# Editing a nanobody against Streptococcus cingulin

The target was cingulin from Streptococcus.

Target sequence: MGQHIENKKDKLYEQLRSTQERYNAEYDKYLDEKRNFEEVMTETDDLYHSARQQIQDMEDYTVSCLRRSTEGAQLIHEFYDKVFQVQDNLEIEYRREREGVEEECSLLDKRFRKKSDKYDEELAHIRRDIYGEK

Starting nanobody, numbered sequentially rather than by an antibody scheme: EVQLVESGGGLVQAGGSLRLSCAASGSFTRPYGIGWYRQAPGKQRVVVASIRLLNIIDYSNSVKGRFTISRDNAKNTVYLQMNSLKPEDTAVYYCWLRAYNGSDYWGQGTQVTVSS

Folding the sequences together gives this model.
Amino acid sequence: MGQHIENKKDKLYEQLRSTQERYNAEYDKYLDEKRNFEEVMTETDDLYHSARQQIQDMEDYTVSCLRRSTEGAQLIHEFYDKVFQVQDNLEIEYRREREGVEEECSLLDKRFRKKSDKYDEELAHIRRDIYGEK
Amino acid sequence: EVQLVESGGGLVQAGGSLRLSCAASGSFTRPYGIGWYRQAPGKQRVVVASIRLLNIIDYSNSVKGRFTISRDNAKNTVYLQMNSLKPEDTAVYYCWLRAYNGSDYWGQGTQVTVSS
């Protein structure tokens, strides 16, 4: 009689520990995925700023070369138009990337909240079984 | 979860061309990177071509000027056009996708054999 009750509580304590360990592992996985999203965001920003600088440097150099002759100077307006198109395309791609990463991160947060709620309910149920009515 | 299926491999004479395709399916969103790796017998799997953040395309030096990577977002498909093939291009070619969360996905591979 007493040994049966003690064995049942030992099994419930093991279930509680096992469930908590699984929850902690899911939380660690979630944090790792969040860190990857932060790294992607940082890399995206760094690539964008580097690309903008490279475009500006190329523009400055090319315009200086074109101004050295009458024929070259006549091309400057067309060259500026092409640079503007490249800059505009870069801006569009940057916004798309930022929005995509932010959307994925939001979906990750929602999925983890759903898992977290399920673990909270499971843990609460196990604790009620251990301690009785609360 | 993402599934990648390669096609288009085969046997070709040196100087010839092949076009590889990789169809992506399953539950996924925008990739961090998508591209092609290859593994020659007895060697490590190495990158061939990739499309990464901001649509930046990179090629390994051994394939620059001969291979072209492209994608069709409407079909969720990435392509590798391989021209001027050499015997040293002989390998199993793998489609690769990296998701924003850091997960890597690989296709089963398609054999490319270039005879002299």

Nothing was measured at the bench; all structures and effects on binding were computed predictions.

## Round 1: F28L/G33R

The first edits changed F28 and G33 in the binder's CDR1, neither of which had a consistent contact with the target. Introducing F28L/G33R was predicted to weaken binding, so the starting design remained the parent, the design on which the next edits were made.

Neither new side chain engaged the target. In CDR2, binder L54 gained contact with target E93 but lost its backbone hydrogen bond to target E97. Fitting an arginine where there had been only a glycine may have shifted the neighboring loop, although the two edits were not separated.

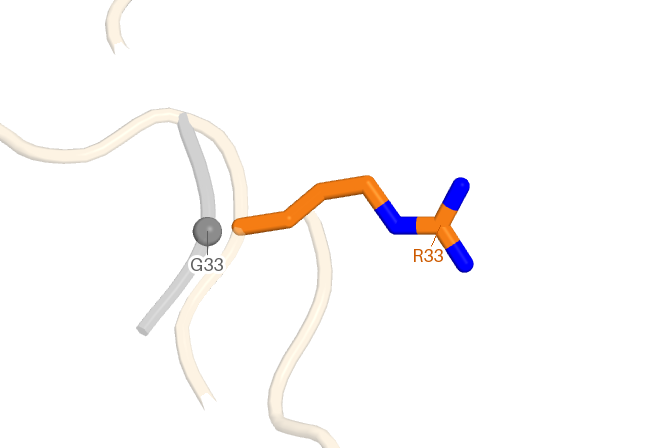
G33R, with no target residue near enough to draw, in the close-up colors of gray for the old side chain, orange for the new and blue for the target. Each close-up shows one of several predicted models, with close polar atoms joined by dashes; some don't hold up in repeat predictions, and the text doesn't count them.

## Round 2: F28L/I57T

F28L was next paired with I57T, which put a small polar side chain into CDR2. Neither F28 nor I57 had been in steady contact with the target. With these edits, the target was expected to find the nanobody a tighter partner, and both were carried forward.

L28 and T57 also stayed off the target, and binder R30 stopped resting against target R96, so the contacts did not explain the gain. An indirect effect on loop shape was possible. Since F28L had now appeared in both a loss and a gain, the difference presumably lay with G33R, I57T or both.

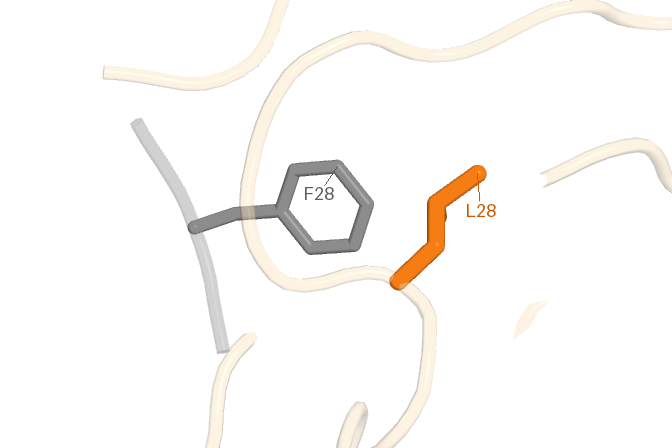
F28L, with the old binder laid onto the new pose and no target residue close enough to show.

## Round 3: L53W/L54F

Two CDR2 leucines became aromatic residues. L53 had lain against target V40, E43, T44, L47 and E97. L54 had contacted target L47, Y48, Y94 and E97, with a backbone hydrogen bond to E97. The modeled complex suggested that L53W/L54F greatly loosened binding relative to the parent, and the pair was dropped.

W53 reached target T44, Y48, L90, E93, Y94 and E97, taking over much of the surface that L54 had covered. F54 moved along to target N89, L90 and E93, and binder R52 formed a salt bridge with target E43. The rings were probably too bulky for the leucines' places, leaving neither position in touch with the hydrophobic target residue L47.

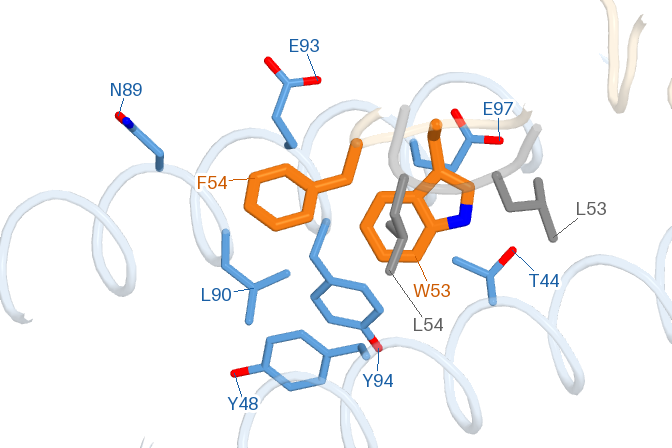
L53W/L54F beside target T44, Y48, N89, L90, E93, Y94 and E97.

## Round 4: Y32R/L53Q

In CDR1, Y32 had touched target V40 and E43 and hydrogen-bonded to E43. Binder L53 had shared those two neighbors and also reached target T44, L47 and E97. The prediction flagged Y32R/L53Q as probably looser than the parent, which was retained.

R32 kept the V40 contact and formed a salt bridge with E43. Q53 hydrogen-bonded to E43 and still touched L47 and E97, but no longer V40 or T44. Binder L54 also lost its backbone bond to target E97, and binder Y100 its contact with target E104. The new polar interactions apparently did not make up for the lost packing.

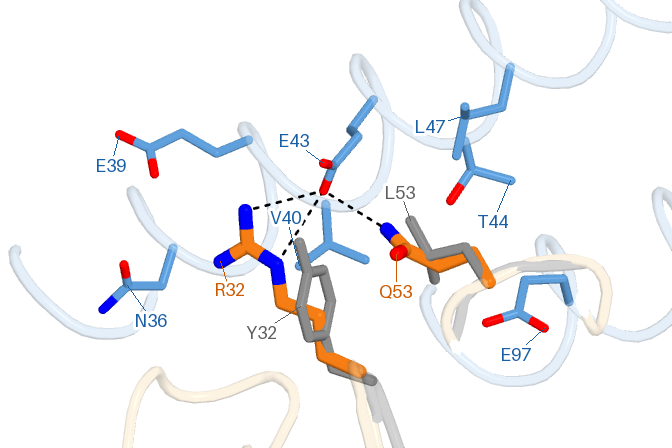
Y32R/L53Q with target N36, E39, V40, E43, T44, L47 and E97.

## Round 5: Y32D/Y100A

These edits removed two binder tyrosines. Y32 had contacted target V40 and E43, while Y100 in CDR3 had spanned target F37, V40, G100, V101 and E104 and hydrogen-bonded to E97. In short, the predicted result was far worse, and neither edit was kept.

The variant could not be placed reliably on the target, so there were no new contacts to read. Alanine could hardly have covered the surface under the Y100 ring, and aspartate would have brought a negative charge near target E43. Either might have caused the loss.

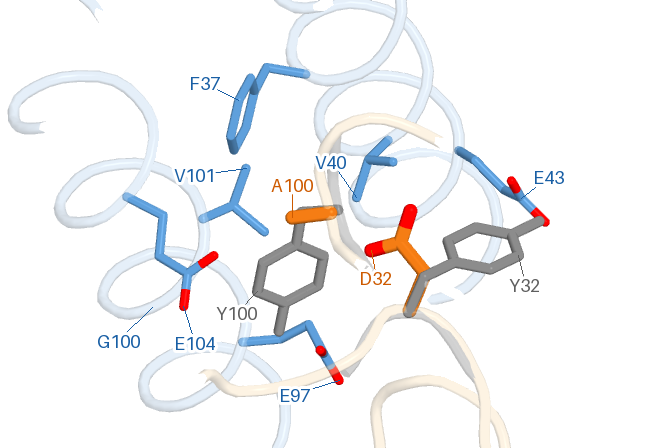
Y32D/Y100A laid onto the parent's pose, with target F37, V40, E43, E97, G100, V101 and E104.

## Round 6: Y32R/N101S

Y32R again replaced the tyrosine beside target V40 and E43. Its companion edit shortened CDR3 residue N101, which had touched target E33 and F37, hydrogen-bonded to E33 and made a backbone hydrogen bond to target N36. With Y32R/N101S introduced, binding was predicted to stay about the same, and the parent stood.

R32 again met V40 and formed a salt bridge with E43. S101 kept the E33 contact and the N36 bond, but gave up F37 and the hydrogen bond to E33. Arginine seemed a workable substitute at position 32, which made L53Q the likelier liability in round 4.

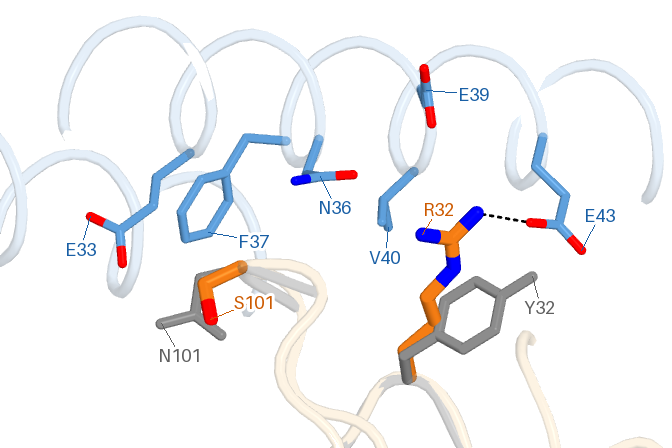
Y32R/N101S near target E33, N36, F37, E39, V40 and E43.

## Round 7: L53I/L54F

Both CDR2 leucines were exchanged for other hydrophobic residues. They had shared target L47 and E97, with L53 extending toward target V40 and L54 toward target Y48 and Y94. The target was predicted to find the L53I/L54F variant a looser partner, and it was set aside.

I53 retained target T44, L47 and E97 but lost V40 and E43. F54 added target T44, L90 and E93, and its backbone bond moved from E97 to E93. Binder Y32 traded its hydrogen bond to target E43 for bonds to T44 and the V40 backbone, while binder Y100 came away from target F37 and V40. Accommodating the new shapes in CDR2 probably shifted the nanobody at the expense of CDR3.

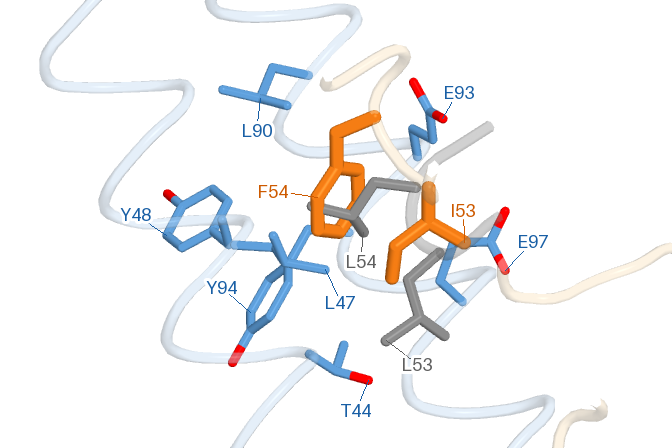
L53I/L54F among target T44, L47, Y48, L90, E93, Y94 and E97.

## Round 8: Y32R/N55G

Y32, the binder's hydrogen-bond partner for target E43, became arginine once more. N55 in CDR2, which had only grazed target E93 and E97, became glycine. The modeled complex suggested that Y32R/N55G left binding essentially unchanged, so the parent was kept.

R32 formed salt bridges with target E39 and E43 and stayed against V40, while G55 had no lasting target contact. The N55 side chain appeared dispensable. The salt bridges may have offered little net benefit because charged groups must shed favorable interactions with water in order to pair.

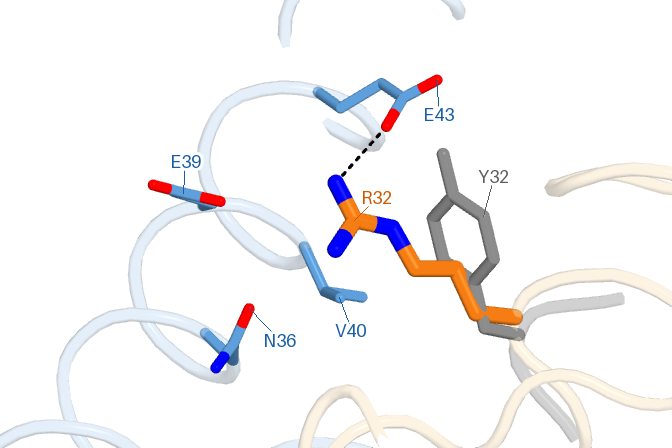
Y32R with target N36, E39, V40 and E43.

## Round 9: R30Q/N101S

In the parent, CDR1 residue R30 had rested on target G100, and binder N101 had engaged target E33, N36 and F37. R30Q/N101S was flagged in the prediction as probably tighter than the parent, and it became the new parent.

Q30 lay against target R96 and hydrogen-bonded to both its side chain and its backbone. S101 touched E33 and F37 without the asparagine's hydrogen bonds. Neutral glutamine plausibly suited the positive R96 better than another arginine did, although binder framework residue R71 now sat near that same charge. N101S had been part of a neutral pair in round 6, which pointed toward R30Q without isolating it.

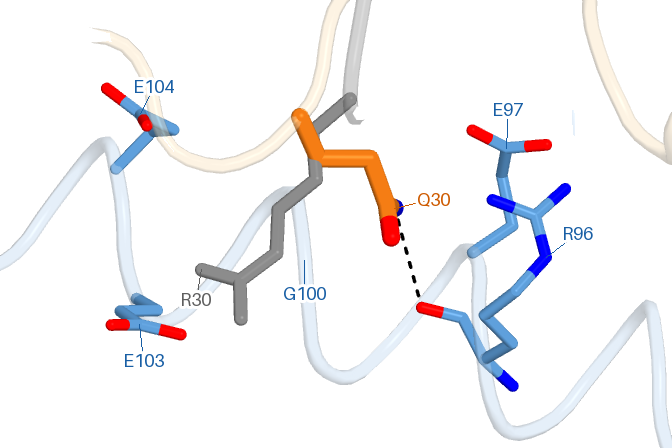
R30Q beside target R96, E97, G100, E103 and E104.

## Round 10: L28F/Q30R

These edits restored two starting residues in CDR1. L28 had only brushed target E104, whereas Q30 had held target R96 through hydrogen bonds. In a word, the computed outcome was worse, and L28 and Q30 stayed.

F28 remained at the fringe of E104, and R30 made only glancing contact with target R96, G100 and E104. The like-charge approach between binder R71 and target R96 disappeared, but so did the glutamine's bonds. Their loss was the most visible explanation, though an indirect effect of F28 could not be excluded.

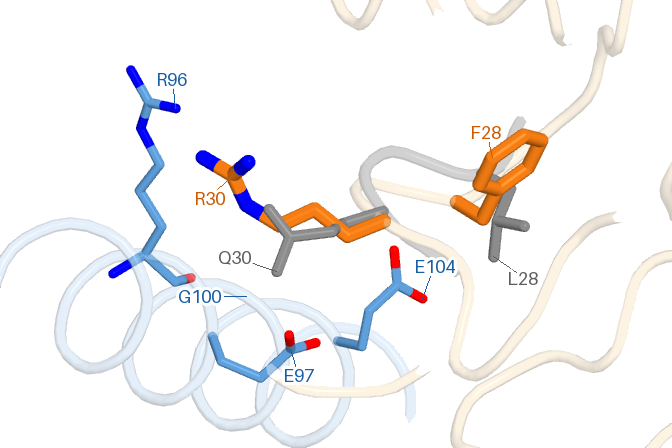
L28F/Q30R with target R96, E97, G100 and E104.

## Round 11: L54W/N55R

Two adjacent CDR2 residues were enlarged. L54 had sat among target L47, Y48, Y94 and E97, and N55 had leaned on target E93. Introducing L54W/N55R was predicted to weaken binding sharply, and the edits were discarded.

No dependable binding pose emerged. Tryptophan may have overfilled the leucine's site, consistent with the two losing variants that carried phenylalanine there. The part played by R55 remained unknown.

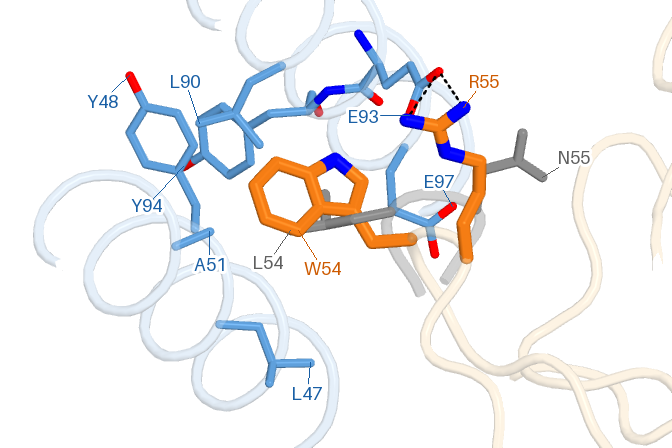
L54W/N55R near target L47, Y48, A51, L90, E93, Y94 and E97.

## Round 12: L28K/G102R

Positive charges went into two binder positions at the edge of the interface. L28 had skimmed target E104, and G102 in CDR3 had skimmed target N36. The target was expected to find this variant a much looser partner, so the parent was unchanged.

R102 contacted N36 and formed a salt bridge with target E39, while K28 hardly engaged E104. In CDR1, T29 lost its backbone bond to E104, and Q30 lost its hydrogen bonds to target R96. Either edit might have disturbed the seating of CDR1, at a cost that the new salt bridge apparently could not repay.

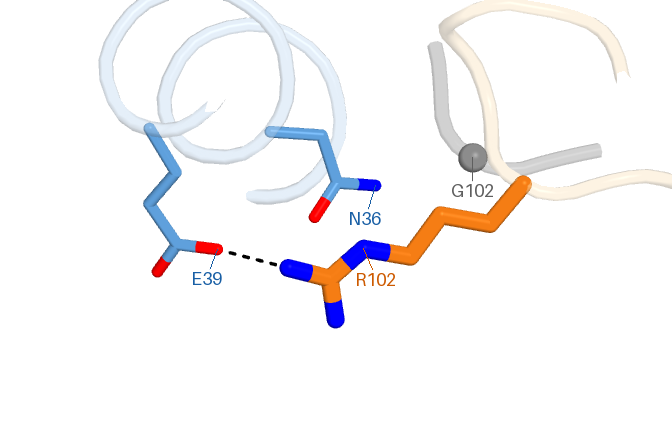
G102R beside target N36 and E39.

## Round 13: L53R/L54Q

The CDR2 leucines were replaced with a charged and a polar residue. L53 had contacted target E43, T44, L47 and E97, and L54 had contacted target L47, Y48, Y94 and E97. Modeling suggested that L53R/L54Q loosened binding greatly compared with the parent, and it was not pursued.

The variant's placement on the target was uncertain. Despite the flanking glutamates, the patch around target L47 probably needed nonpolar partners, since burying polar groups against it would be costly.

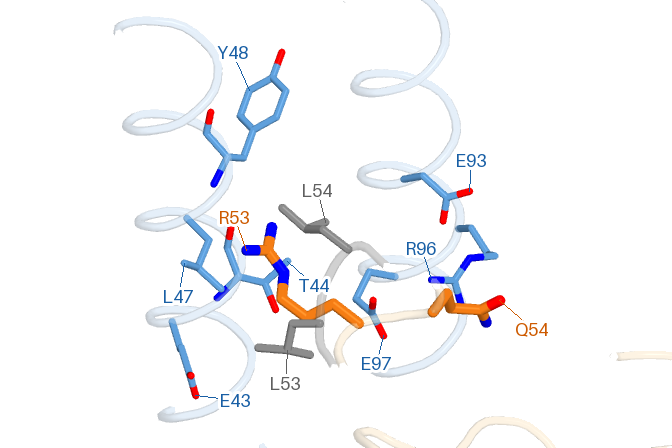
L53R/L54Q laid onto the parent's pose, with target E43, T44, L47, Y48, E93, R96 and E97.

## Round 14: T29H/Q30Y

Two polar CDR1 residues gave way to rings. T29 had hydrogen-bonded to target E104 through both backbone and side chain, and Q30 had bonded to target R96. The prediction flagged T29H/Q30Y as probably looser than the parent, and neither edit was adopted.

H29 kept only the backbone bond. Y30 left R96 for target G100, E103 and E104, making a backbone bond to E104. The added aromatic contact seemed a poor exchange for the hydrogen bonds of threonine and glutamine.

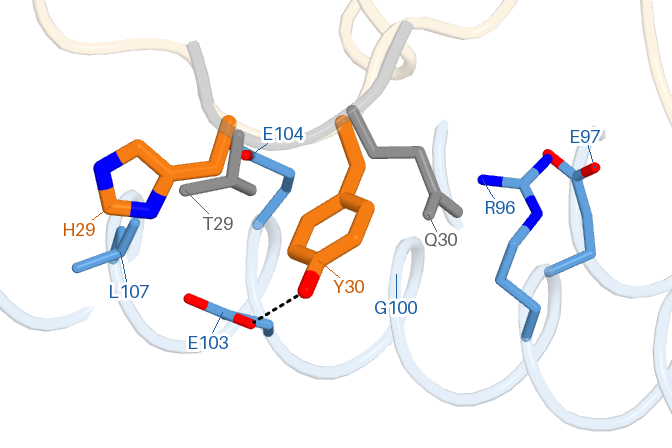
T29H/Q30Y with target R96, E97, G100, E103, E104 and L107.

## Round 15: Y32F/G102S

Y32F removed the hydroxyl from the binder tyrosine that had touched target V40 and hydrogen-bonded to E43. G102S added a small side chain where the binder had lightly met target N36. Summed up briefly, the prediction was much worse, and the parent was retained.

No trustworthy pose was available to explain the loss. Phenylalanine could not offer E43 the polar interaction that tyrosine or arginine had, and serine may have disfavored a CDR3 backbone shape open to glycine. The round did not distinguish between these possibilities.

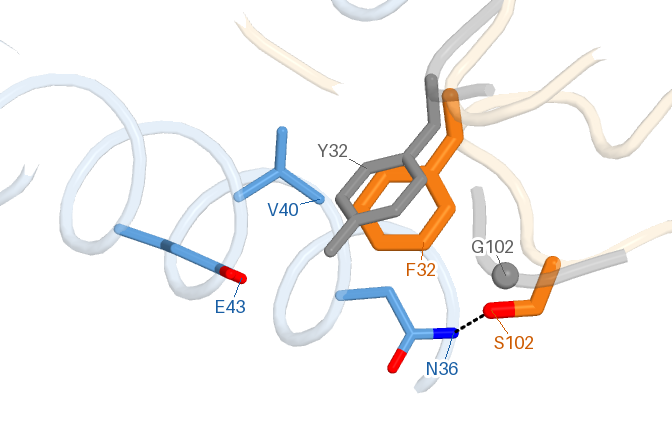
Y32F/G102S near target N36, V40 and E43.

## Round 16: L53R/G102Y

Arginine replaced binder L53, which had lain on target E43, T44, L47 and E97. Tyrosine replaced binder G102, a marginal neighbor of target N36. With L53R/G102Y introduced, binding was predicted to weaken severely, and the edits were dropped.

The complex again had no reliable arrangement. A charge against target L47 and a bulky ring in place of a loop glycine were both plausible causes. Every variant that changed G102 had fared far worse, but each had also carried another edit.

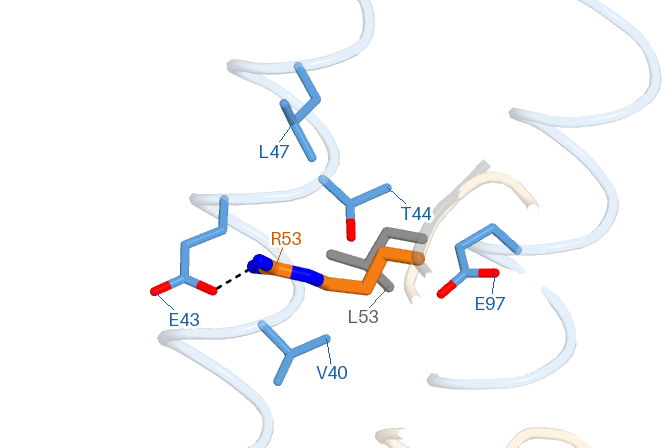
L53R beside target V40, E43, T44, L47 and E97.

## Final design: F28L/R30Q/I57T/N101S

The best design came from round 9 and included the edits from round 2. It was predicted to bind far better than the starting nanobody, and its interface was modeled with confidence.

Final sequence: EVQLVESGGGLVQAGGSLRLSCAASGSLTQPYGIGWYRQAPGKQRVVVASIRLLNITDYSNSVKGRFTISRDNAKNTVYLQMNSLKPEDTAVYYCWLRAYSGSDYWGQGTQVTVSS

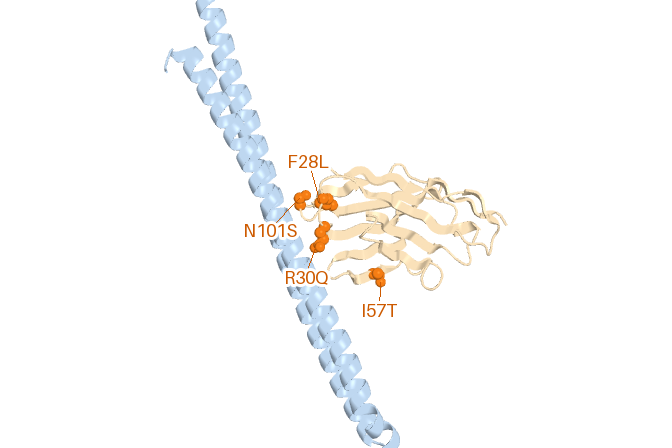
The whole final complex, with the target in pale blue, the binder in pale orange and side chains that differ from the start as orange spheres.

## What the predictions favored

On this helical, glutamate-rich surface, the predictions favored a closely fitted hydrophobic center. Leucines at binder positions 53 and 54 covered the patch around target L47, Y48 and Y94, and every variant that altered either fared worse. Binder Y100 laid its ring across target F37, V40 and V101 and hydrogen-bonded to E97, although its removal was tested only alongside another edit.

Around that center, the predictions favored well-placed polar groups: threonine at binder position 29 for target E104, glutamine at 30 for target R96, and tyrosine at 32 for target E43, with arginine apparently tolerated there. Binder positions 55 and 101 seemed to accept smaller residues, while L28 and T57 were favored as a pair for no evident contact reason.

The predictions argued against aromatic or polar replacements for the two leucines and, less certainly, against replacing binder G102 or leaving position 32 without a hydrogen-bond donor. Adding positive charge to match the acidic target was not enough, as no variant that introduced arginine or lysine was predicted to bind better than its parent.